Interviewer: The target is a bacterial EVE domain-containing protein: MNYWLLKTEPETFSWADLARDKKASWDGVRNFKARSNLKAMKKGDWAFIYHTGDEKSVVGIAEVAKEFYPEPKDPDWVQVDLKPVRPLAAPVSLATIKADKTLAEMILVKVARLSVQPVKAEEFNRIVHLSEK

The starting nanobody, numbered sequentially along its chain, is: QVQLQESGGGLVQPGGSLRLSCAASGFTVSDYNVGWVRQAPGEGREWVSAIKWDNGKPYYADSVKGRFTIARDNVKNTLYLLMDSLKSDDTAVYYCARRDTSRVGPYSSYDYWGQGTQVTVSS

Backbone model:
Amino acid sequence: MNYWLLKTEPETFSWADLARDKKASWDGVRNFKARSNLKAMKKGDWAFIYHTGDEKSVVGIAEVAKEFYPEPKDPDWVQVDLKPVRPLAAPVSLATIKADKTLAEMILVKVARLSVQPVKAEEFNRIVHLSEK
Amino acid sequence: QVQLQESGGGLVQPGGSLRLSCAASGFTVSDYNVGWVRQAPGEGREWVSAIKWDNGKPYYADSVKGRFTIARDNVKNTLYLLMDSLKSDDTAVYYCARRDTSRVGPYSSYDYWGQGTQVTVSS
């Protein structure tokens, strides 16, 4: 099982939307590195949902329900399908993540503009732990 | 038979105010993410504001933050946009829209749109 983090603007799409609808297509990705990461996702992988903007927090966990496929209206780009796993017990803010030395090498900390990124298993487990404190 | 009907547009001087209304039928406005999108002459559509179904939290584009207020009236099933401190750059057709949350992408995720109401800001 691989772990990921997906950034979204909650005004366009939020964890609450995914949780209510039980599924969503993660389309609209237009960065080449993010596209490569989408293509690397496997069915059953888990991904954090991260709310950008003023929230700047990890809020929930999703599962890859369908591996990448072409976007219908722009087939040079790809999408994956997600289903909800569960919310975090409490949101884990970017500020909390930056303050944690065990997360210092996390791509979220080091790269400002990558909306689809891998997360190491130890980083994933650490963030889940932080949400439970 | 989902329908969205905007009203309240018009001609206003810079610094003026307008209130747009969007009457919704065929769905309950508080069950969906609903919002406003505008299109200036010769330009693409620009997201303006939205209000979330789950907590009623409003969101604004940076270009309108502090000047525009989105609100919904669940009794009247109506969405509003109060526009203050209007500038010439706010001249556009304003559309009310309902978000399709089966997709993440921006404009491709709206499934219903109104016909639009014209707002013109000129001296």

All structures and binding outcomes here are computed, not measured.

If we introduce W53Y into the binder, should we expect it to improve?

Designer: No, expect a large decline. In CDR2, W53 rests against the target's A16 and R20 and hydrogen-bonds to its D17. With tyrosine, the binder has no reliable predicted placement. The smaller ring probably cannot cover that surface while offering a hydrogen bond from the same spot.

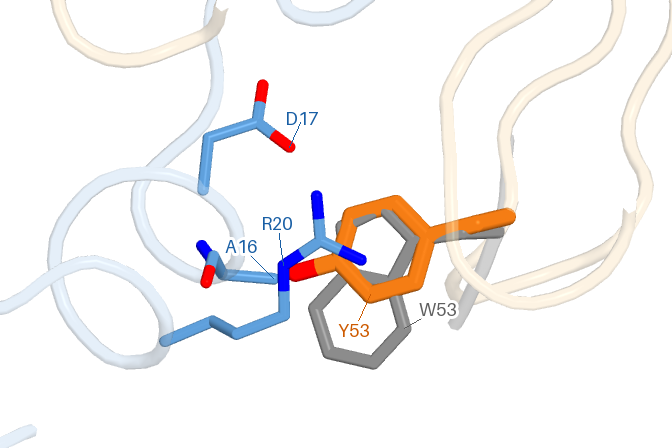
W53Y beside target A16, D17 and R20, with the old side chain gray, the new one orange and target residues blue. These views use one predicted model apiece and draw its polar contacts as dashes; a bond that most other predictions lack is treated as absent in the text.

Interviewer: Imagine the starting binder with only P106R. How does its predicted affinity compare?

Designer: Higher affinity is predicted. Proline at this CDR3 position makes no lasting contact, whereas arginine forms a salt bridge with the target's E9. A positive charge seems to suit this acidic loop. This variant becomes the current lead.

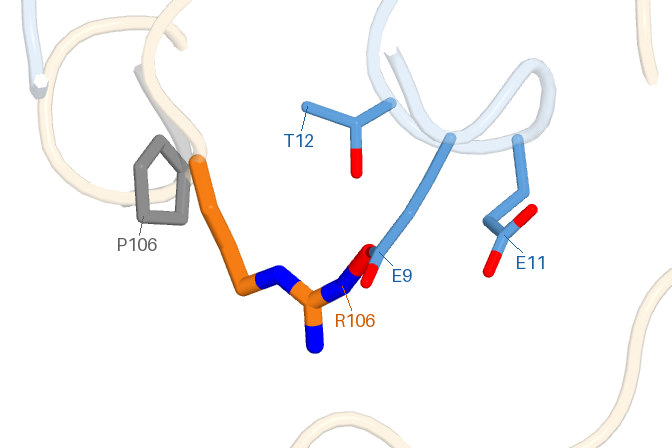
P106R with target E9, E11 and T12.

Interviewer: For predicted binding, is R99S an upgrade or a downgrade?

Designer: A large predicted downgrade. R99, in CDR3, lies against the target's T12 and hydrogen-bonds to its backbone. Serine is presumably too short to do either, and the variant cannot be placed with confidence.

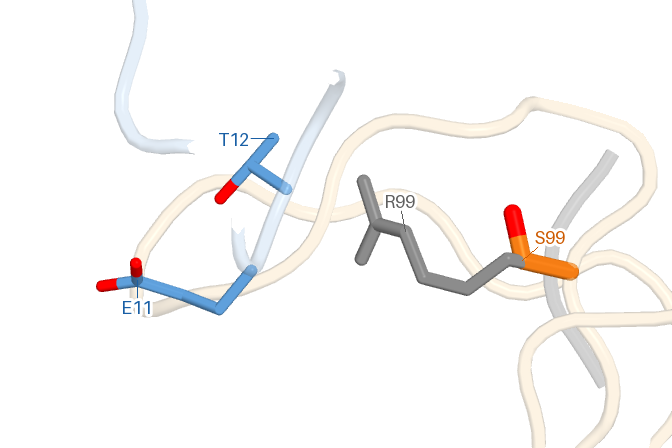
R99S laid onto the earlier pose, with target E11 and T12.

Interviewer: Would one expect Y59R to bind less well than the current lead?

Designer: Yes, much weaker binding is predicted. Y59, in CDR2, sits against the target's E11. Arginine keeps that contact and adds a salt bridge, but the binder's framework W47 loses touch with E11, its N33 loses a hydrogen bond to target D17, and its K52 loses one to the backbone of target P10. The new charge pair apparently fails to repay the disruption around it.

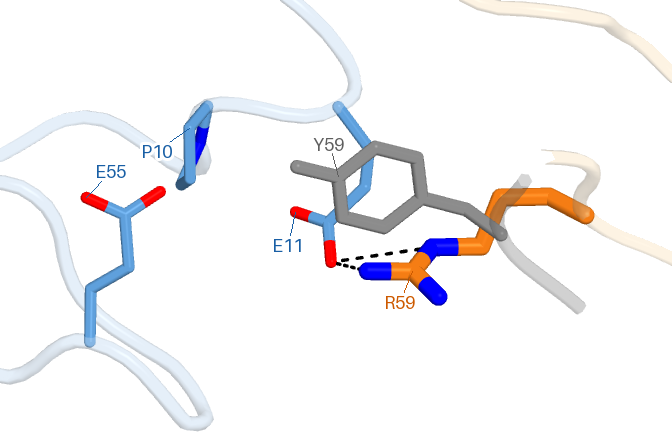
Y59R with target P10, E11 and E55.

Interviewer: If we introduce S102R, should we expect an improvement?

Designer: Yes, improvement is expected. This CDR3 position keeps its backbone-to-backbone hydrogen bond with the target's S25, and arginine also leans on target D21, where its charge may help. The binder's R99 loses its hydrogen bond to target T12, yet this variant becomes the current lead, carrying S102R/P106R.

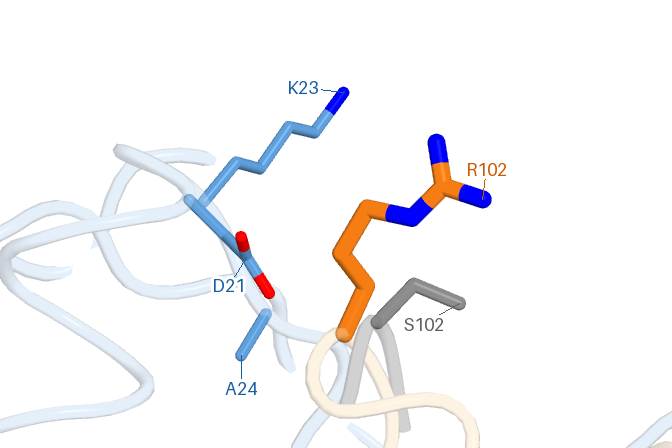
S102R with target D21, K23 and A24.

Interviewer: Imagine a version differing from the current lead only by T101S/R103K. How does it compare?

Designer: Its predicted affinity is higher, though the contacts don't explain why. Serine, like threonine, touches the target's D17 and hydrogen-bonds to its D21. Lysine, like arginine, only grazes target F13, S25 and D27. Neither CDR3 replacement can take the credit alone, and both join the current lead.

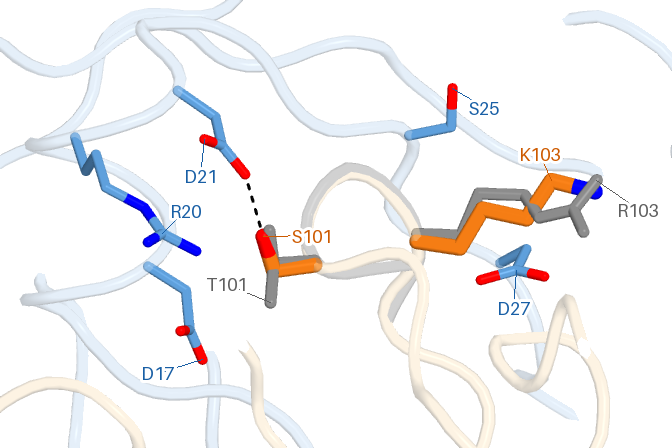
T101S/R103K with target D17, R20, D21, S25 and D27.

Interviewer: Is W53D an upgrade or a downgrade?

Designer: A steep downgrade in the predictions, with no dependable bound arrangement. Aspartate removes the broad ring covering the target's A16 and R20. It also puts a negative charge where tryptophan donates a hydrogen bond to target D17, which would probably repel it.

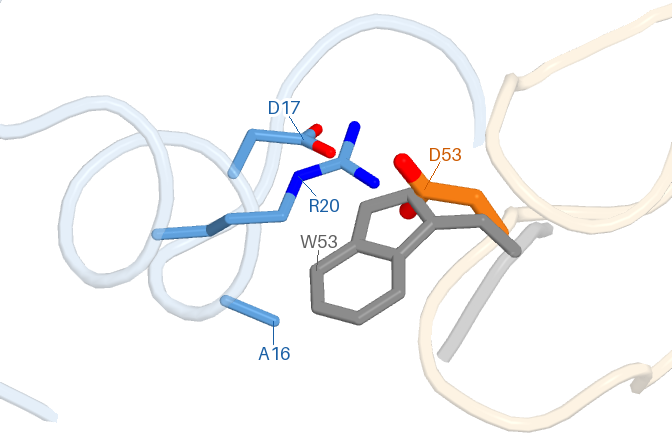
W53D laid onto the earlier pose, with target A16, D17 and R20.

Interviewer: Is R102N expected to bind less well than the current lead?

Designer: Yes, far weaker binding is predicted. Asparagine keeps the backbone bond to the target's S25, but lies against its K23 and A24 instead of D21. The binder's S101 also stops packing against target D17. Binder R99 gains contact with target F13, and binder R106 a salt bridge with target E11, but these seem not to offset the losses along the acidic helix.

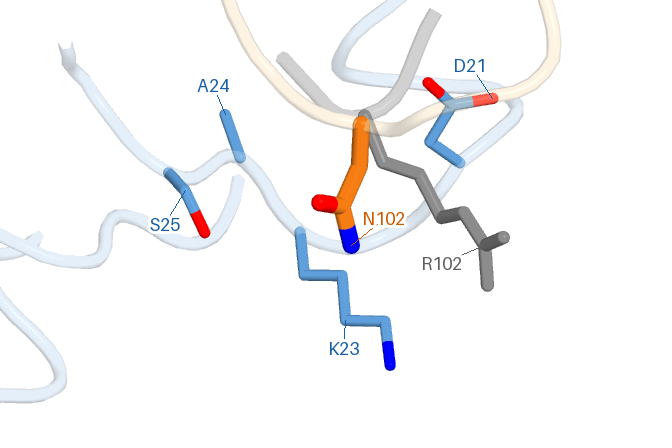
R102N with target D21, K23, A24 and S25.

Interviewer: If we introduce D31P/R99F, should the binder improve?

Designer: No, expect a sharp decline, with its position on the target left uncertain. In the current lead, the backbone of CDR1's D31 hydrogen-bonds to target R20, and R99 touches target T12. Proline could distort that backbone, and phenylalanine may suit the polar target loop poorly, but this variant cannot separate their effects.

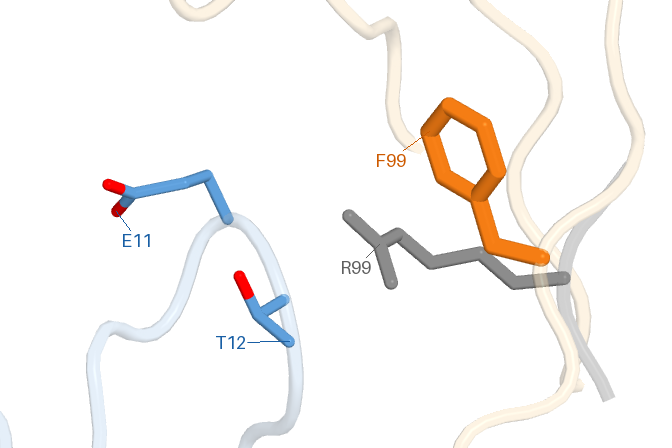
R99F laid onto the earlier pose, with target E11 and T12.

Interviewer: Imagine the current lead with W53A/K103R. How does its modelled affinity compare?

Designer: Much lower affinity is predicted, and no convincing complex emerges. Alanine strips away the ring that meets the target's A16, D17 and R20, while position 103 only skims the surface. The other W53 variants make alanine the likelier cause, though neither replacement is isolated here.

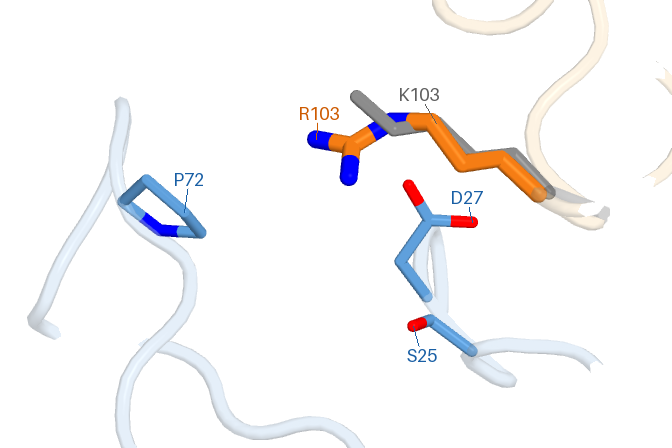
K103R with target S25, D27 and P72.

Interviewer: Is R99N an upgrade or a downgrade?

Designer: A major predicted downgrade, again without a trustworthy placement. In the current lead, R99 simply rests on the target's T12, yet a shorter, neutral polar side chain cannot stand in for it. Arginine's reach, its charge or a role in shaping CDR3 may matter more than that modest contact suggests.

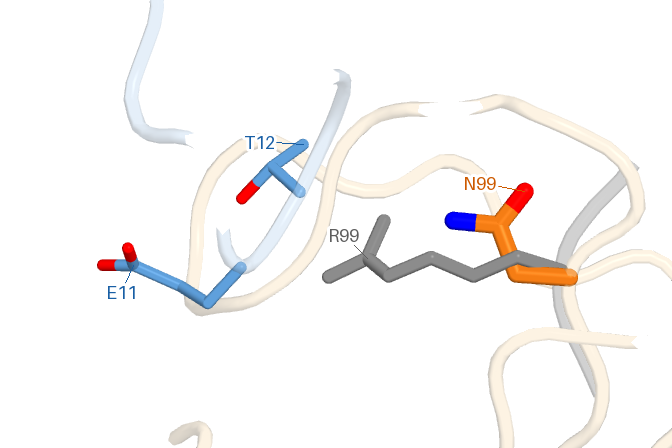
R99N laid onto the earlier pose, with target E11 and T12.

Interviewer: Would one expect R102D to bind less well?

Designer: Yes, much weaker binding is predicted. The binder shifts, and position 102 leaves the target's D21 and S25 without finding a stable partner. Binder S101 loses target D17 and D21, and binder R99 loses target T12. Repulsion between the new aspartate and the acidic helix is a plausible cause.

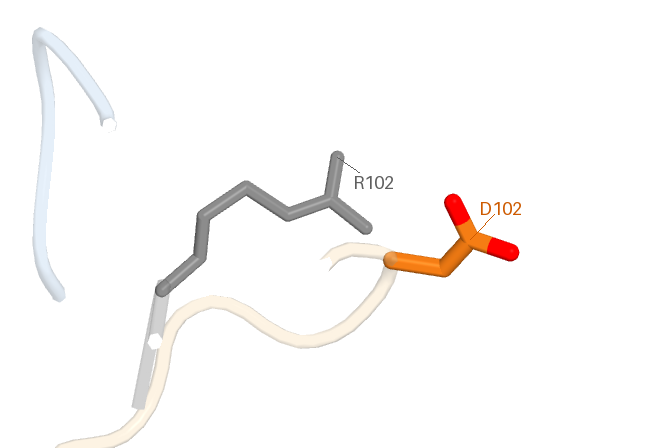
R102D, with the old binder laid onto the new pose and no target residue near enough to draw.

Interviewer: If we introduce D31S/V104F, should we expect an improvement?

Designer: No, expect a large decline, which the contacts don't explain. Serine keeps the backbone bond to the target's R20. In CDR3, phenylalanine retains valine's packing against target F13 and W26 and its backbone bonds to S25 and D27, and also reaches target T8. Binder R99 even regains its hydrogen bond to target T12. The larger ring might crowd the site, but either replacement could be responsible.

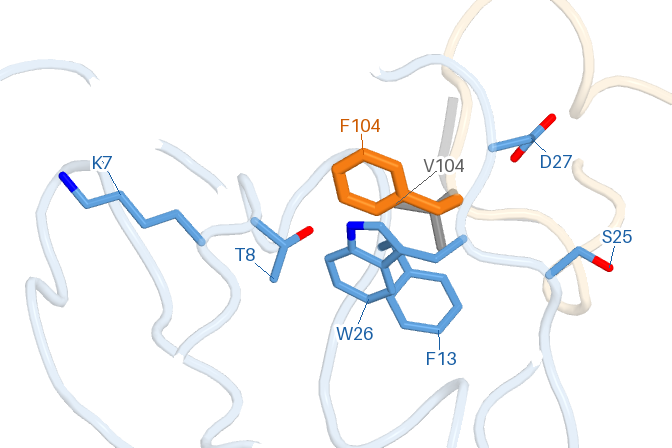
V104F with target K7, T8, F13, S25, W26 and D27.

Interviewer: Imagine R106D as the only replacement. How does predicted affinity compare with the current lead?

Designer: It is predicted to be far lower. Aspartate cannot make arginine's salt bridge with the target's E9, and the binder finds no clear position. Like charges probably repel here, with target E11 also nearby.

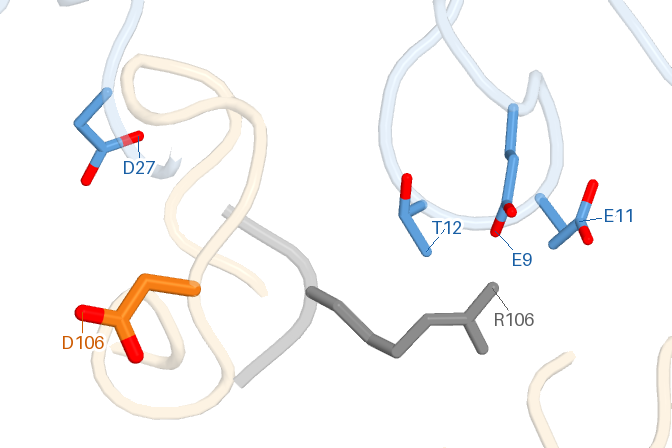
R106D with target E9, E11, T12 and D27.

Interviewer: Is R102S an upgrade or a downgrade?

Designer: A large computed downgrade. Returning to serine preserves the backbone bond with the target's S25 but gives up the contact with its D21. Binder R99 recovers its hydrogen bond to target T12, and binder R106 adds a salt bridge to target E11, apparently without compensating. That points to the value of the arginine side chain itself.

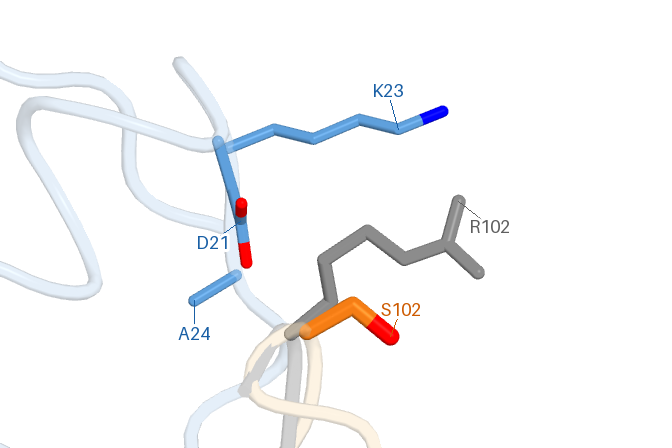
R102S with target D21, K23 and A24.

Interviewer: Which design comes out best overall?

Designer: The one carrying T101S/S102R/R103K/P106R. It is predicted to bind far better than the start, with a confidently modelled interface. Its sequence is: QVQLQESGGGLVQPGGSLRLSCAASGFTVSDYNVGWVRQAPGEGREWVSAIKWDNGKPYYADSVKGRFTIARDNVKNTLYLLMDSLKSDDTAVYYCARRDSRKVGRYSSYDYWGQGTQVTVSS

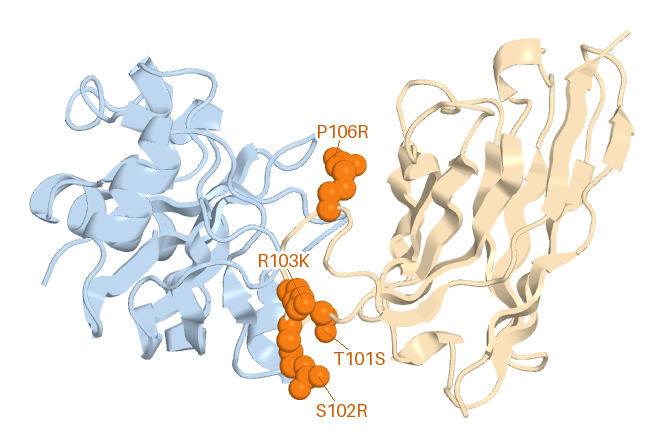
The whole final complex, with the target pale blue, the binder pale orange and side chains that differ from the start as orange spheres.

Interviewer: What does this target want from a binder?

Designer: The predictions favor long, positive CDR3 side chains facing its acidic surface: R106 at target E9, R102 at target D21 and R99 at target T12. In CDR2, they favor tryptophan at 53, against the target helix bearing A16, D17 and R20, and tyrosine at 59, against target P10 and E11. The binder's N33, W47 and K52 support those same patches.

The favored design also has a small hydroxyl side chain at 101, bonding to target D21, and valine at 104, against target F13 and W26, while the CDR3 backbone bonds to target S25 and D27.

The predictions argue against shrinking W53, shortening those arginines or putting acids at 53, 102 or 106. Nor do they reward positive charge everywhere: as arginine at 59 suggests, a new salt bridge is best avoided when it costs the contacts around it.